Designing a minibinder for a MarR family regulator

The target was a DNA-binding transcriptional regulator of the MarR family from Alphaproteobacteria, or possibly one domain of it.

Target sequence: MRPFGLTNGQLSLMMALNRSEPPAIGRLAPFLGMDPSTLTAAVKPLSRRGLLVVEPDPDDGRSRLLRITPEGVSLLREAAEAWREAHAELDSALPAGLPAELRDGLALLADLP

Starting binder sequence: SDEDEEEEIDLMKEIAEALADVARKYPNLEDQIRGVLEVLRKHKEKIKKFPNQPFYLMNKGHGPLGRILQYYLTSFFLEKVAKQ

The predicted pose of the binder on its target:
């Protein structure tokens, strides 16, 4: 994802923000497998680019929420096409049937609420 | 709640250790992949309870197995974005 100016960690962060309820920044880091300082460093350039916003938590003035912007969602859609194109040959590099097994087996992770 | 968060983090570590054990146990990638899928199936109901599991796995993978998992998980989530 370097052509979009995104590290793999930033891509994961933005995909994790594609939800109706914005998560608190302080609670998100362990779920992304990141140190808090790493998450903060990843957030800054994305915020400067308008791909996400940092908002006060109305229920806790010391807490901050992360929200993906419409521009951020649009970038993810563009990245989806580029990702598919860049990795189109991976399915054919695996033994027959294994890509389908992977997609079926991993679907339980992706359909989580 | 802080207890639910700790439970989710403990599950994430338990799954990550089980996946590392699979990677060490099997010498070939096909068997490693099937072993991973079995670990995920075994923990299915716990995983359904905690929605952040896929993002942890996407960032902790190592080697050819980790890159394959990262690819398929990333593809699946990007397809969900495209449906919006």
């Amino acid at each position: 994802m370097r052509p979009f100016g995104l590290t793999n960690g930033q891509l994961s962060l933005m995909m994790a923000l594609n939800r109706s309820e914005p998560p608190a920044i302080g609670r998100l880091a362990p779920f992304l497998g990141m140190d808090p300082s790493t998450l903060t460093a990843a957030v800054k350039p994305l915020s400067r680019r308008g791909l996400l916003v940092v908002e006060p938590d109305p229920d806790d003035g010391r807490s901050r929420l992360l929200r993906i912007t419409p521009e951020g969602v649009s970038l993810l859609r563009e990245a989806a096409e580029a990702w598919r194109e860049a990795h189109a040959e991976l399915d054919s590099a695996l033994p027959a049937g294994l890509p389908a097994e992977l997609r079926d087996g991993l679907a339980l992770l992706a359909d989580l609420p | 709640s802080d207890e639910d968060e700790e439970e989710e983090i403990d599950l994430m570590k338990e799954i990550a250790e089980a996946l590392a054990d699979v990677a060490r146990k099997y010498p070939n990638l096909e068997d490693q992949i099937r072993g991973v899928l079995e670990v995920l199936r075994k923990h299915k109901e716990k995983i359904k309870k905690f929605p952040n599991q896929p993002f942890y796995l996407m960032n902790k993978g190592h080697g050819p197995l980790g890159r394959i998992l990262q690819y398929y998980l990333t593809s699946f989530f990007l397809e969900k974005v495209a449906k919006q």

All structures and binding effects described here were predicted by computation, not measured.

Step 1. The starting binder received L to P at position 29, S to P at position 75 and F to L at position 76. In helix 4, S75 had hydrogen-bonded to target W83 and F76 had rested against target A107 and A110, while L29 in helix 2 had no stable contact. With these substitutions, predicted affinity fell sharply. No reliable bound structure emerged. Proline can disrupt a helix, but the loss could not be assigned to either proline or to the leucine.

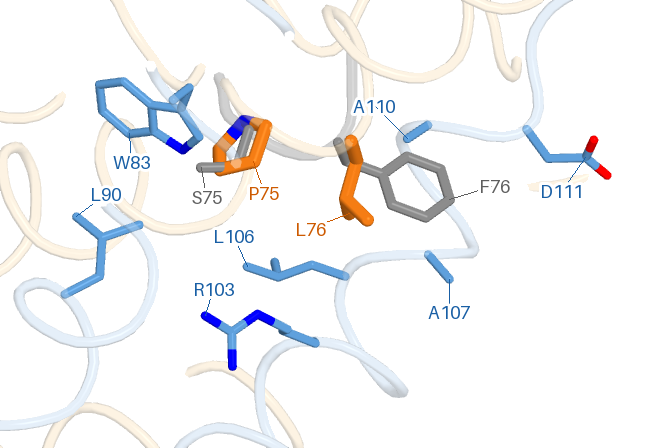
F to L at position 76 and S to P at position 75 near target W83, A107 and A110, with old side chains gray, new ones orange and target residues blue. Each close-up shows one of several predicted models, with close polar atoms joined by dashes; the discussion ignores those that don't recur across predictions.

Step 2. The substitutions were F to M at position 55, Y to I at position 72 and F to I at position 76. Binder F55 had touched target M15, A16 and L32, and F76 had touched A107 and A110. Binder Y72 had hydrogen-bonded to target D91 and lain among L94, P99, L102, R103 and L106. In silico, the combination lowered affinity. Binder M55 traded target M15 for S12 and L112, and I76 added R103 and L106, but I72 lost D91, L94 and P99. Giving up tyrosine's reach and hydroxyl was a plausible cost, though it was not tested alone.

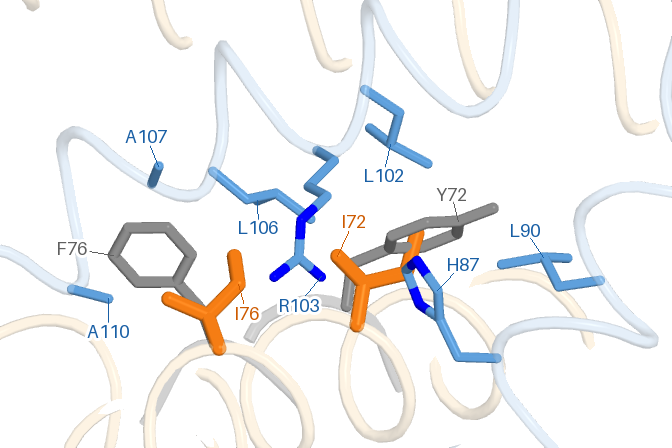
Y to I at position 72 and F to I at position 76, with target L102, R103, L106 and A107.

Step 3. This variant combined M to H at position 58 with V to D at position 81. Binder M58 had met target S12 and M15, while V81 had contacted N18 and L76 and made a backbone hydrogen bond to R77. The variant's predicted grip was far looser than before, and its placement was uncertain. Both substitutions brought polar groups toward partly hydrophobic surfaces, and either might have been costly.

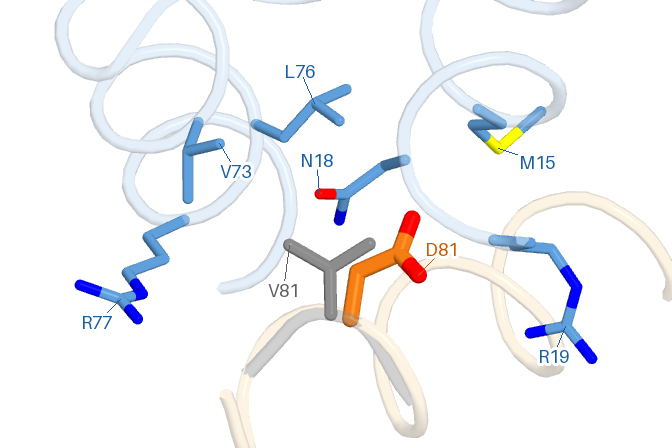
V to D at position 81, with target N18, L76 and R77.

Step 4. The binder was given L to Y at position 37 and P to M at position 51. L37 in helix 2 had sat against target E101, L102, G105 and L106, whereas P51 in a loop had only grazed L112 and P113. Predicted binding went down steeply, leaving no dependable model of the complex. Tyrosine may have been too bulky for a spot so close to the target helix, although the loop change could have contributed.

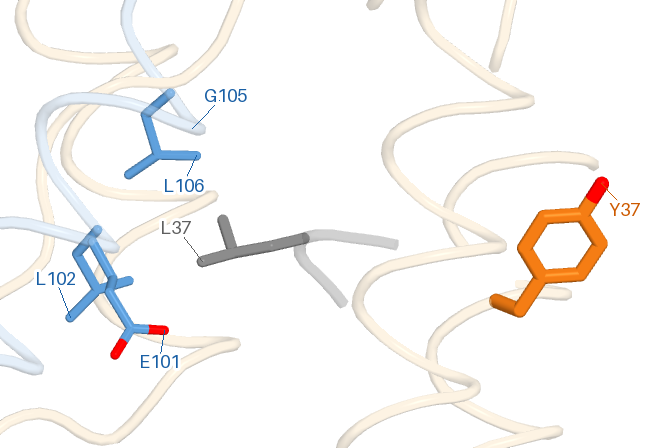
L to Y at position 37, overlaid on the earlier design's pose, with target E101, L102, G105 and L106.

Step 5. The substitutions were L to K at position 40, N to F at position 52 and L to F at position 73. Binder L40 and L73 had both touched target L109, with L73 also reaching L106. Binder N52 had hydrogen-bonded to target R19 and contacted F31. Computed binding deteriorated greatly, and the binder found no convincing position. A charge beside target L109, a lost hydrogen bond and crowding by phenylalanine were all possible causes.

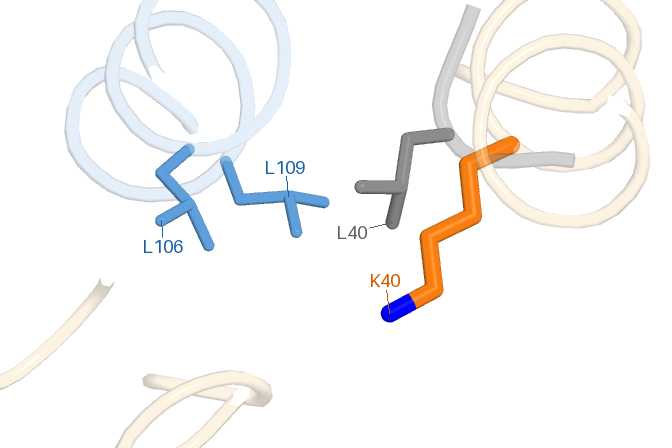
L to K at position 40, with target L106 and L109.

Step 6. Helix 4 received L to M at position 69 and L to N at position 73. Binder L69 had only brushed target L102, while L73 had leaned on L106 and L109. This variant was expected to bind much worse, and its contacts could not be modelled reliably. The likelier cause was a polar amide facing the target's leucines, though the pair was not separated. The starting design remained the running best.

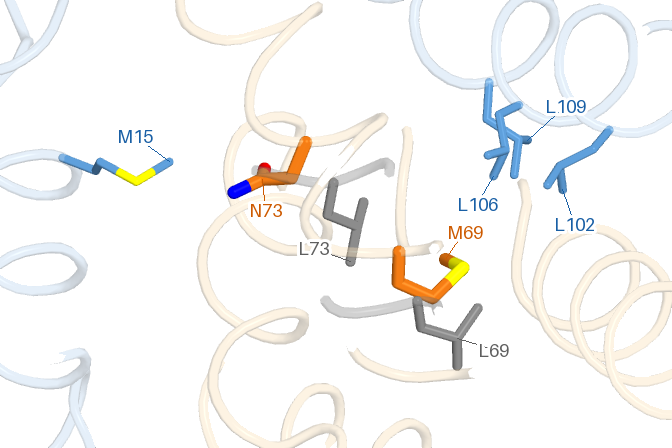
L to N at position 73 and L to M at position 69, with target L102, L106 and L109.

Step 7. This step brought K to S at position 60, Y to M at position 72 and S to V at position 75. Binder K60 had touched target G33, Y72 had joined the hydrogen bond to D91 with broad nonpolar contact, and S75 had hydrogen-bonded to W83. Once these were in the binder, modelled affinity dropped heavily, with no trustworthy complex. As in step 2, removing binder Y72 accompanied a loss, which suggested its importance without proving it.

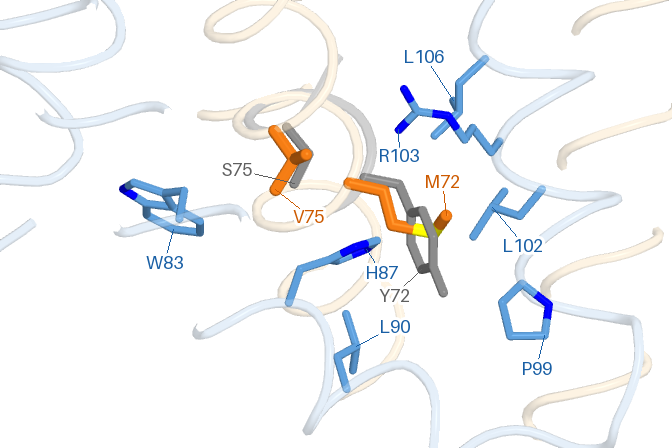
Y to M at position 72 and S to V at position 75, with target W83, P99, L102 and L106.

Step 8. The only substitution was F to M at position 76, where the binder's ring had rested on target A107 and A110. In silico, this raised affinity, and the variant became the running best. Binder M76 kept both alanines and also reached target R103 and L106. A flexible hydrophobic chain probably followed this helix surface better than a rigid ring. Isoleucine had reached the same residues in step 2, where the other substitutions may have masked any benefit.

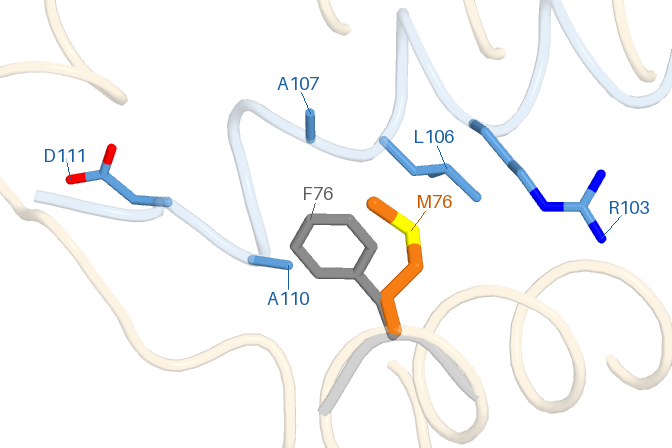
F to M at position 76, with target R103, L106, A107 and A110.

Step 9. The running best received L to D at position 37, where the leucine had been touching target E101, L102 and G105. The variant's computed grip was looser than before. Binder D37 made only glancing contact with target G105. The shorter side chain gave up hydrophobic packing and put a negative charge near target E101, both likely penalties. Together with step 4, this suggested a site suited to a medium-sized nonpolar residue.

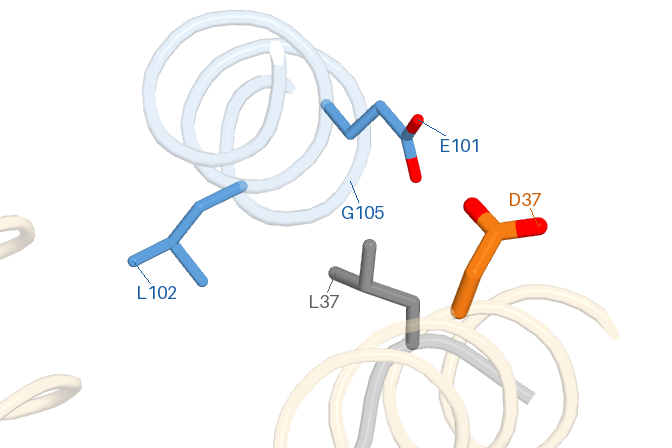
L to D at position 37, with target E101, L102 and G105.

Step 10. The substitutions were S to P at position 75 and V to I at position 81. In the running best, binder S75 had lain against target W83, and V81 had touched L76 and made a backbone hydrogen bond to R77. Predicted binding went up, and both were carried forward. Binder P75 stayed against target W83, while I81 contacted M15 and N18 as well as L76. Isoleucine's extra carbon may have filled that patch better, although the pair shared the credit at this stage. Proline at position 75 was evidently tolerated, which shifted suspicion for step 1 to the other substitutions.

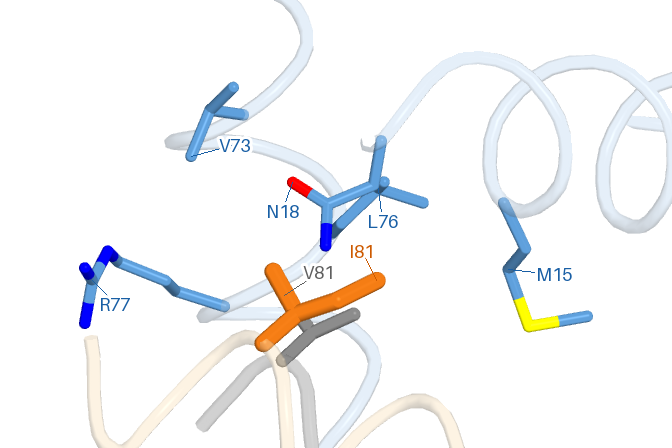
V to I at position 81, with target M15, N18, L76 and R77.

Step 11. Around the start of helix 3, the binder received F to L at position 50, Q to L at position 53 and P to A at position 54. F50 had made no lasting contact, Q53 had touched target F31, and P54 had touched target L109. Modelled binding improved, giving a new running best with all three changes. Binder L50 skimmed target L112, L53 and A54 both met L109, and N52 regained its hydrogen bond to R19. More hydrophobic cover for target L109 was a reasonable explanation, but no substitution was isolated.

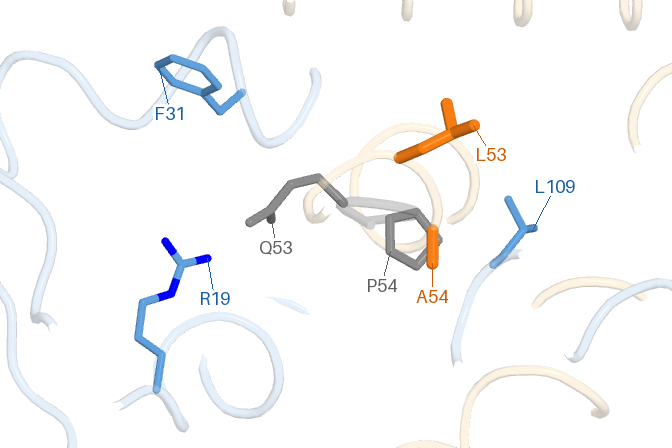
Q to L at position 53 and P to A at position 54, with target R19, F31 and L109.

Step 12. The substitution was Y to W at position 56, where the binder's tyrosine had lain against target L32 and G33. The variant was predicted to bind far worse. Binder W56 touched target P30 through G33 only lightly, and binder L40 and I47 lost contact with target L109, although new hydrogen bonds appeared elsewhere. The larger ring perhaps fitted poorly and shifted the binder on the target.

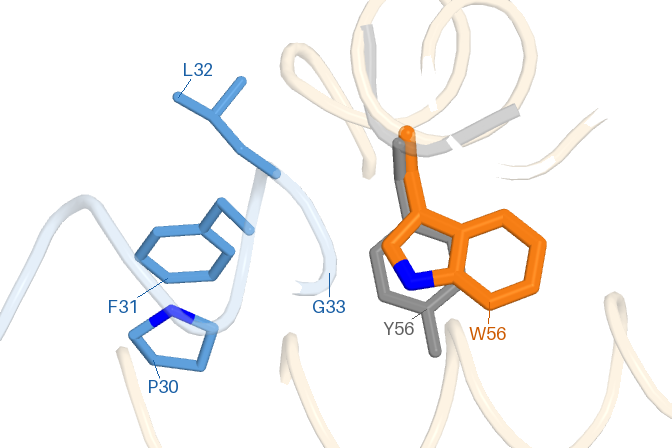
Y to W at position 56, with target P30, F31, L32 and G33.

Step 13. This variant carried E to R at position 5, Y to R at position 56 and F to L at position 77. Binder E5 had formed a salt bridge with target R27 and touched F31, Y56 had met L32 and G33, and F77 had met M15 and A110. With these in place, predicted affinity fell a long way. Binder L77 kept the same partners, and R56 hydrogen-bonded to the backbone of target P30 but left L32. Binder R5 had no stable contact, and D2 also lost its salt bridge to target R27. Charge reversal probably loosened helix 1, though step 12 suggested that losing Y56 mattered too.

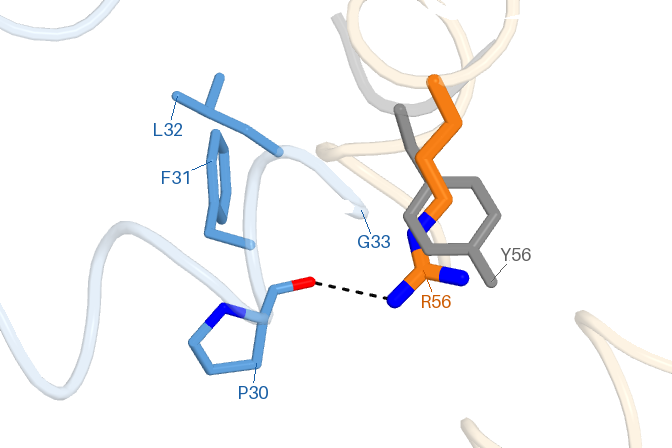
Y to R at position 56, with target P30, F31, L32 and G33.

Step 14. The substitutions were E to K at position 30, R to K at position 34 and Y to K at position 71. Binder E30 had contacted target P95 and L98, and R34 had contacted L98 and formed a salt bridge with E101. Binder Y71 had lain against target W83, H87 and L90, hydrogen-bonding to the H87 backbone. In silico, the lysines greatly lowered affinity, and no clear binding arrangement remained. Replacing a well-packed ring with a charged chain was a likely cause, but the helix 2 changes could not be excluded.

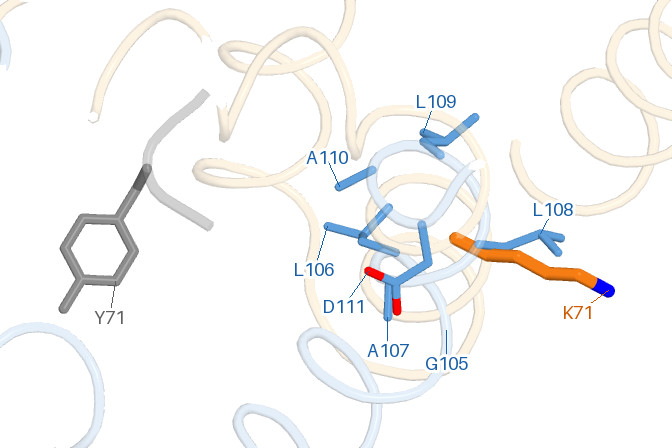
Y to K at position 71, overlaid on the earlier design's pose, with target G105 through D111.

Step 15. The binder received P to S at position 75, reversing one substitution from step 10. The proline had been resting on target W83. The variant's predicted grip was about as tight as before, and the running best kept its proline. Binder S75 touched the same tryptophan. Either small residue seemed to suffice, which pointed to binder I81 as the main source of the gain in step 10.

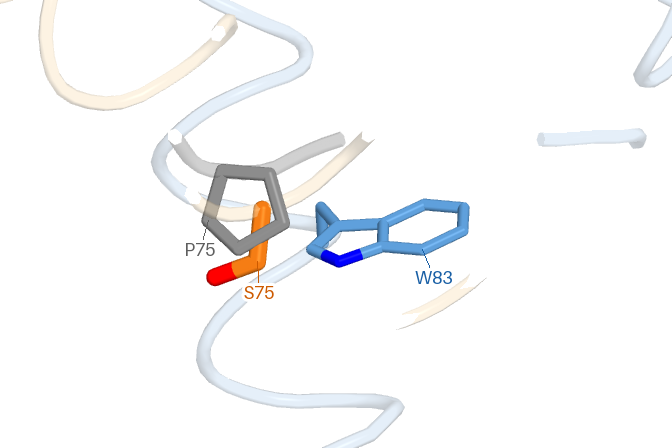
P to S at position 75, with target W83.

Step 16. The substitution was K to H at position 60, where the binder's lysine had touched target G33. Computed binding went down. Binder H60 kept that contact and even added a hydrogen bond to the backbone of target G33, so the contacts did not explain the decline. An added hydrogen bond did not guarantee a better design.

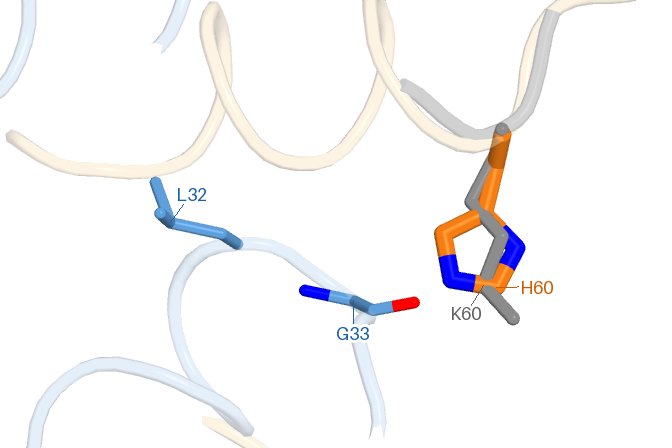
K to H at position 60, with target L32 and G33.

Step 17. This step paired I to V at position 33 with L to M at position 78. Binder I33 had contacted target L98 and L102, and L78 had nestled among M15, L76, A79, A80 and W83. Predicted binding deteriorated. Binder V33 added target L94, while M78 gained L11 but lost M15 and L76. In helix 2, binder R34 lost its salt bridge to target E101, and L37 left G105 and L106. Either conservative change might have disturbed a close fit.

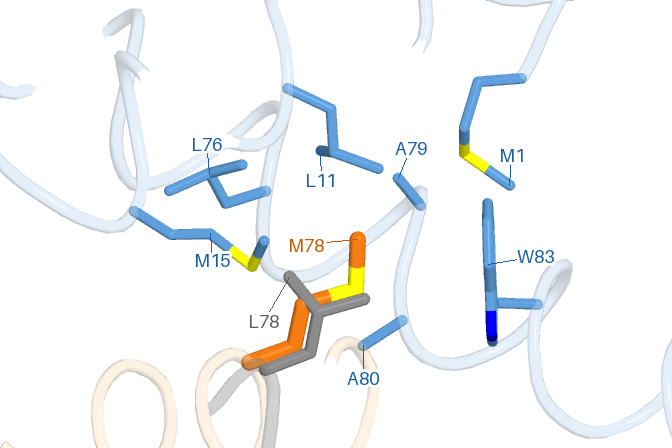
L to M at position 78, with target L11, M15, L76, A80 and W83.

Step 18. The substitutions were I to L at position 47 and M to T at position 58. Binder I47 had sat against target L108 and L109, while M58 had been in slight contact with S12 and M15. This variant was expected to bind much worse. Binder L47 kept its partners, T58 just grazed target S12, and I81 lost its backbone hydrogen bond to target R77. These modest differences did not account for so large a drop, though step 3 had also replaced binder M58 and fared badly.

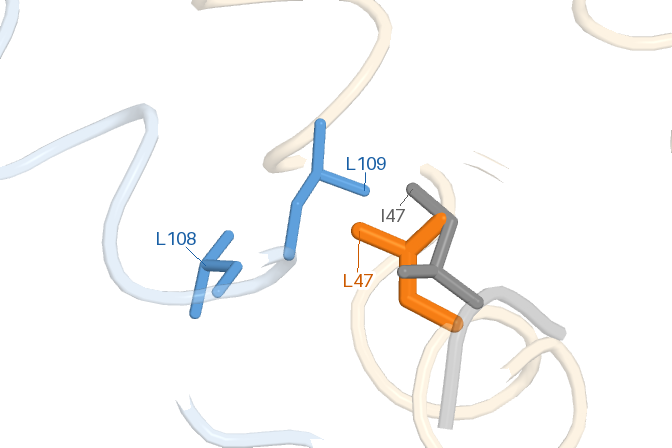
I to L at position 47, with target L108 and L109.

Step 19. The binder received P to A at position 51, E to N at position 79 and K to L at position 80. P51 had brushed target L112, E79 had formed a salt bridge with R84, and K80 had hydrogen-bonded to the backbone of A110. With these substitutions, predicted affinity fell markedly. Binder A51 touched target D111 and P113, N79 made a hydrogen bond to R84 in place of the salt bridge, and L80 contacted A110 and L112 without a hydrogen bond. The new nonpolar contacts may not have repaid the loss of the charged side chains.

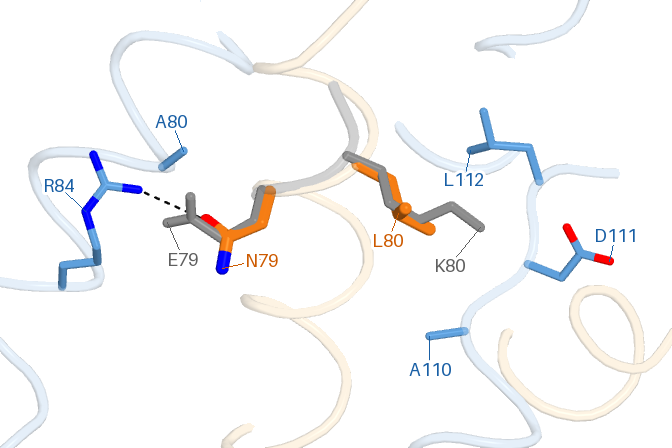
K to L at position 80 and E to N at position 79, with target R84, A110 and L112.

The overall best was the design from step 11, which was predicted to bind far better than the start and had a confidently modelled interface. It carried F to L at position 50, Q to L at position 53, P to A at position 54, S to P at position 75, F to M at position 76 and V to I at position 81.

Final binder sequence: SDEDEEEEIDLMKEIAEALADVARKYPNLEDQIRGVLEVLRKHKEKIKKLPNLAFYLMNKGHGPLGRILQYYLTPMFLEKIAKQ

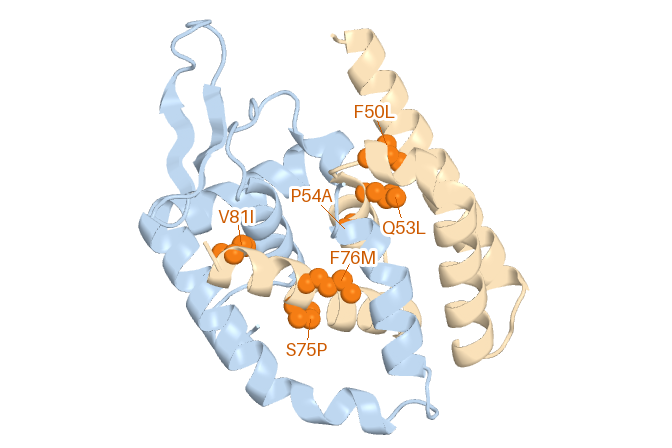
The final complex, with the target pale blue, the binder pale orange and the side chains that differ from the start shown as orange spheres.

The predictions favored a largely hydrophobic interface. Binder I33, L37, L40, I47, L53, A54, L73 and M76 covered the target stretch from L98 to A110, with the clearest evidence for leucine at position 37 and flexible methionine at position 76. Binder F55, F77, L78 and I81 gathered around target M15. Tyrosine was favored at binder position 56, beside target L32 and G33, and probably at positions 71 and 72, facing target W83 to L90 and D91 to R103 respectively. Binder position 75 accepted proline or serine.

The favored design also kept its polar partners: acidic binder D2 and E5 for target R27, binder R34 for target E101, binder E79 for target R84, and hydrogen bonds from binder N52, N59 and K80. These were either tested only in combination or left unchanged. The predictions argued against aspartate at binder position 37, tryptophan at position 56 and histidine at position 60. Less directly, they discouraged polar or charged side chains against the target's hydrophobic patches, charge reversal near target R27 and replacement of binder M58.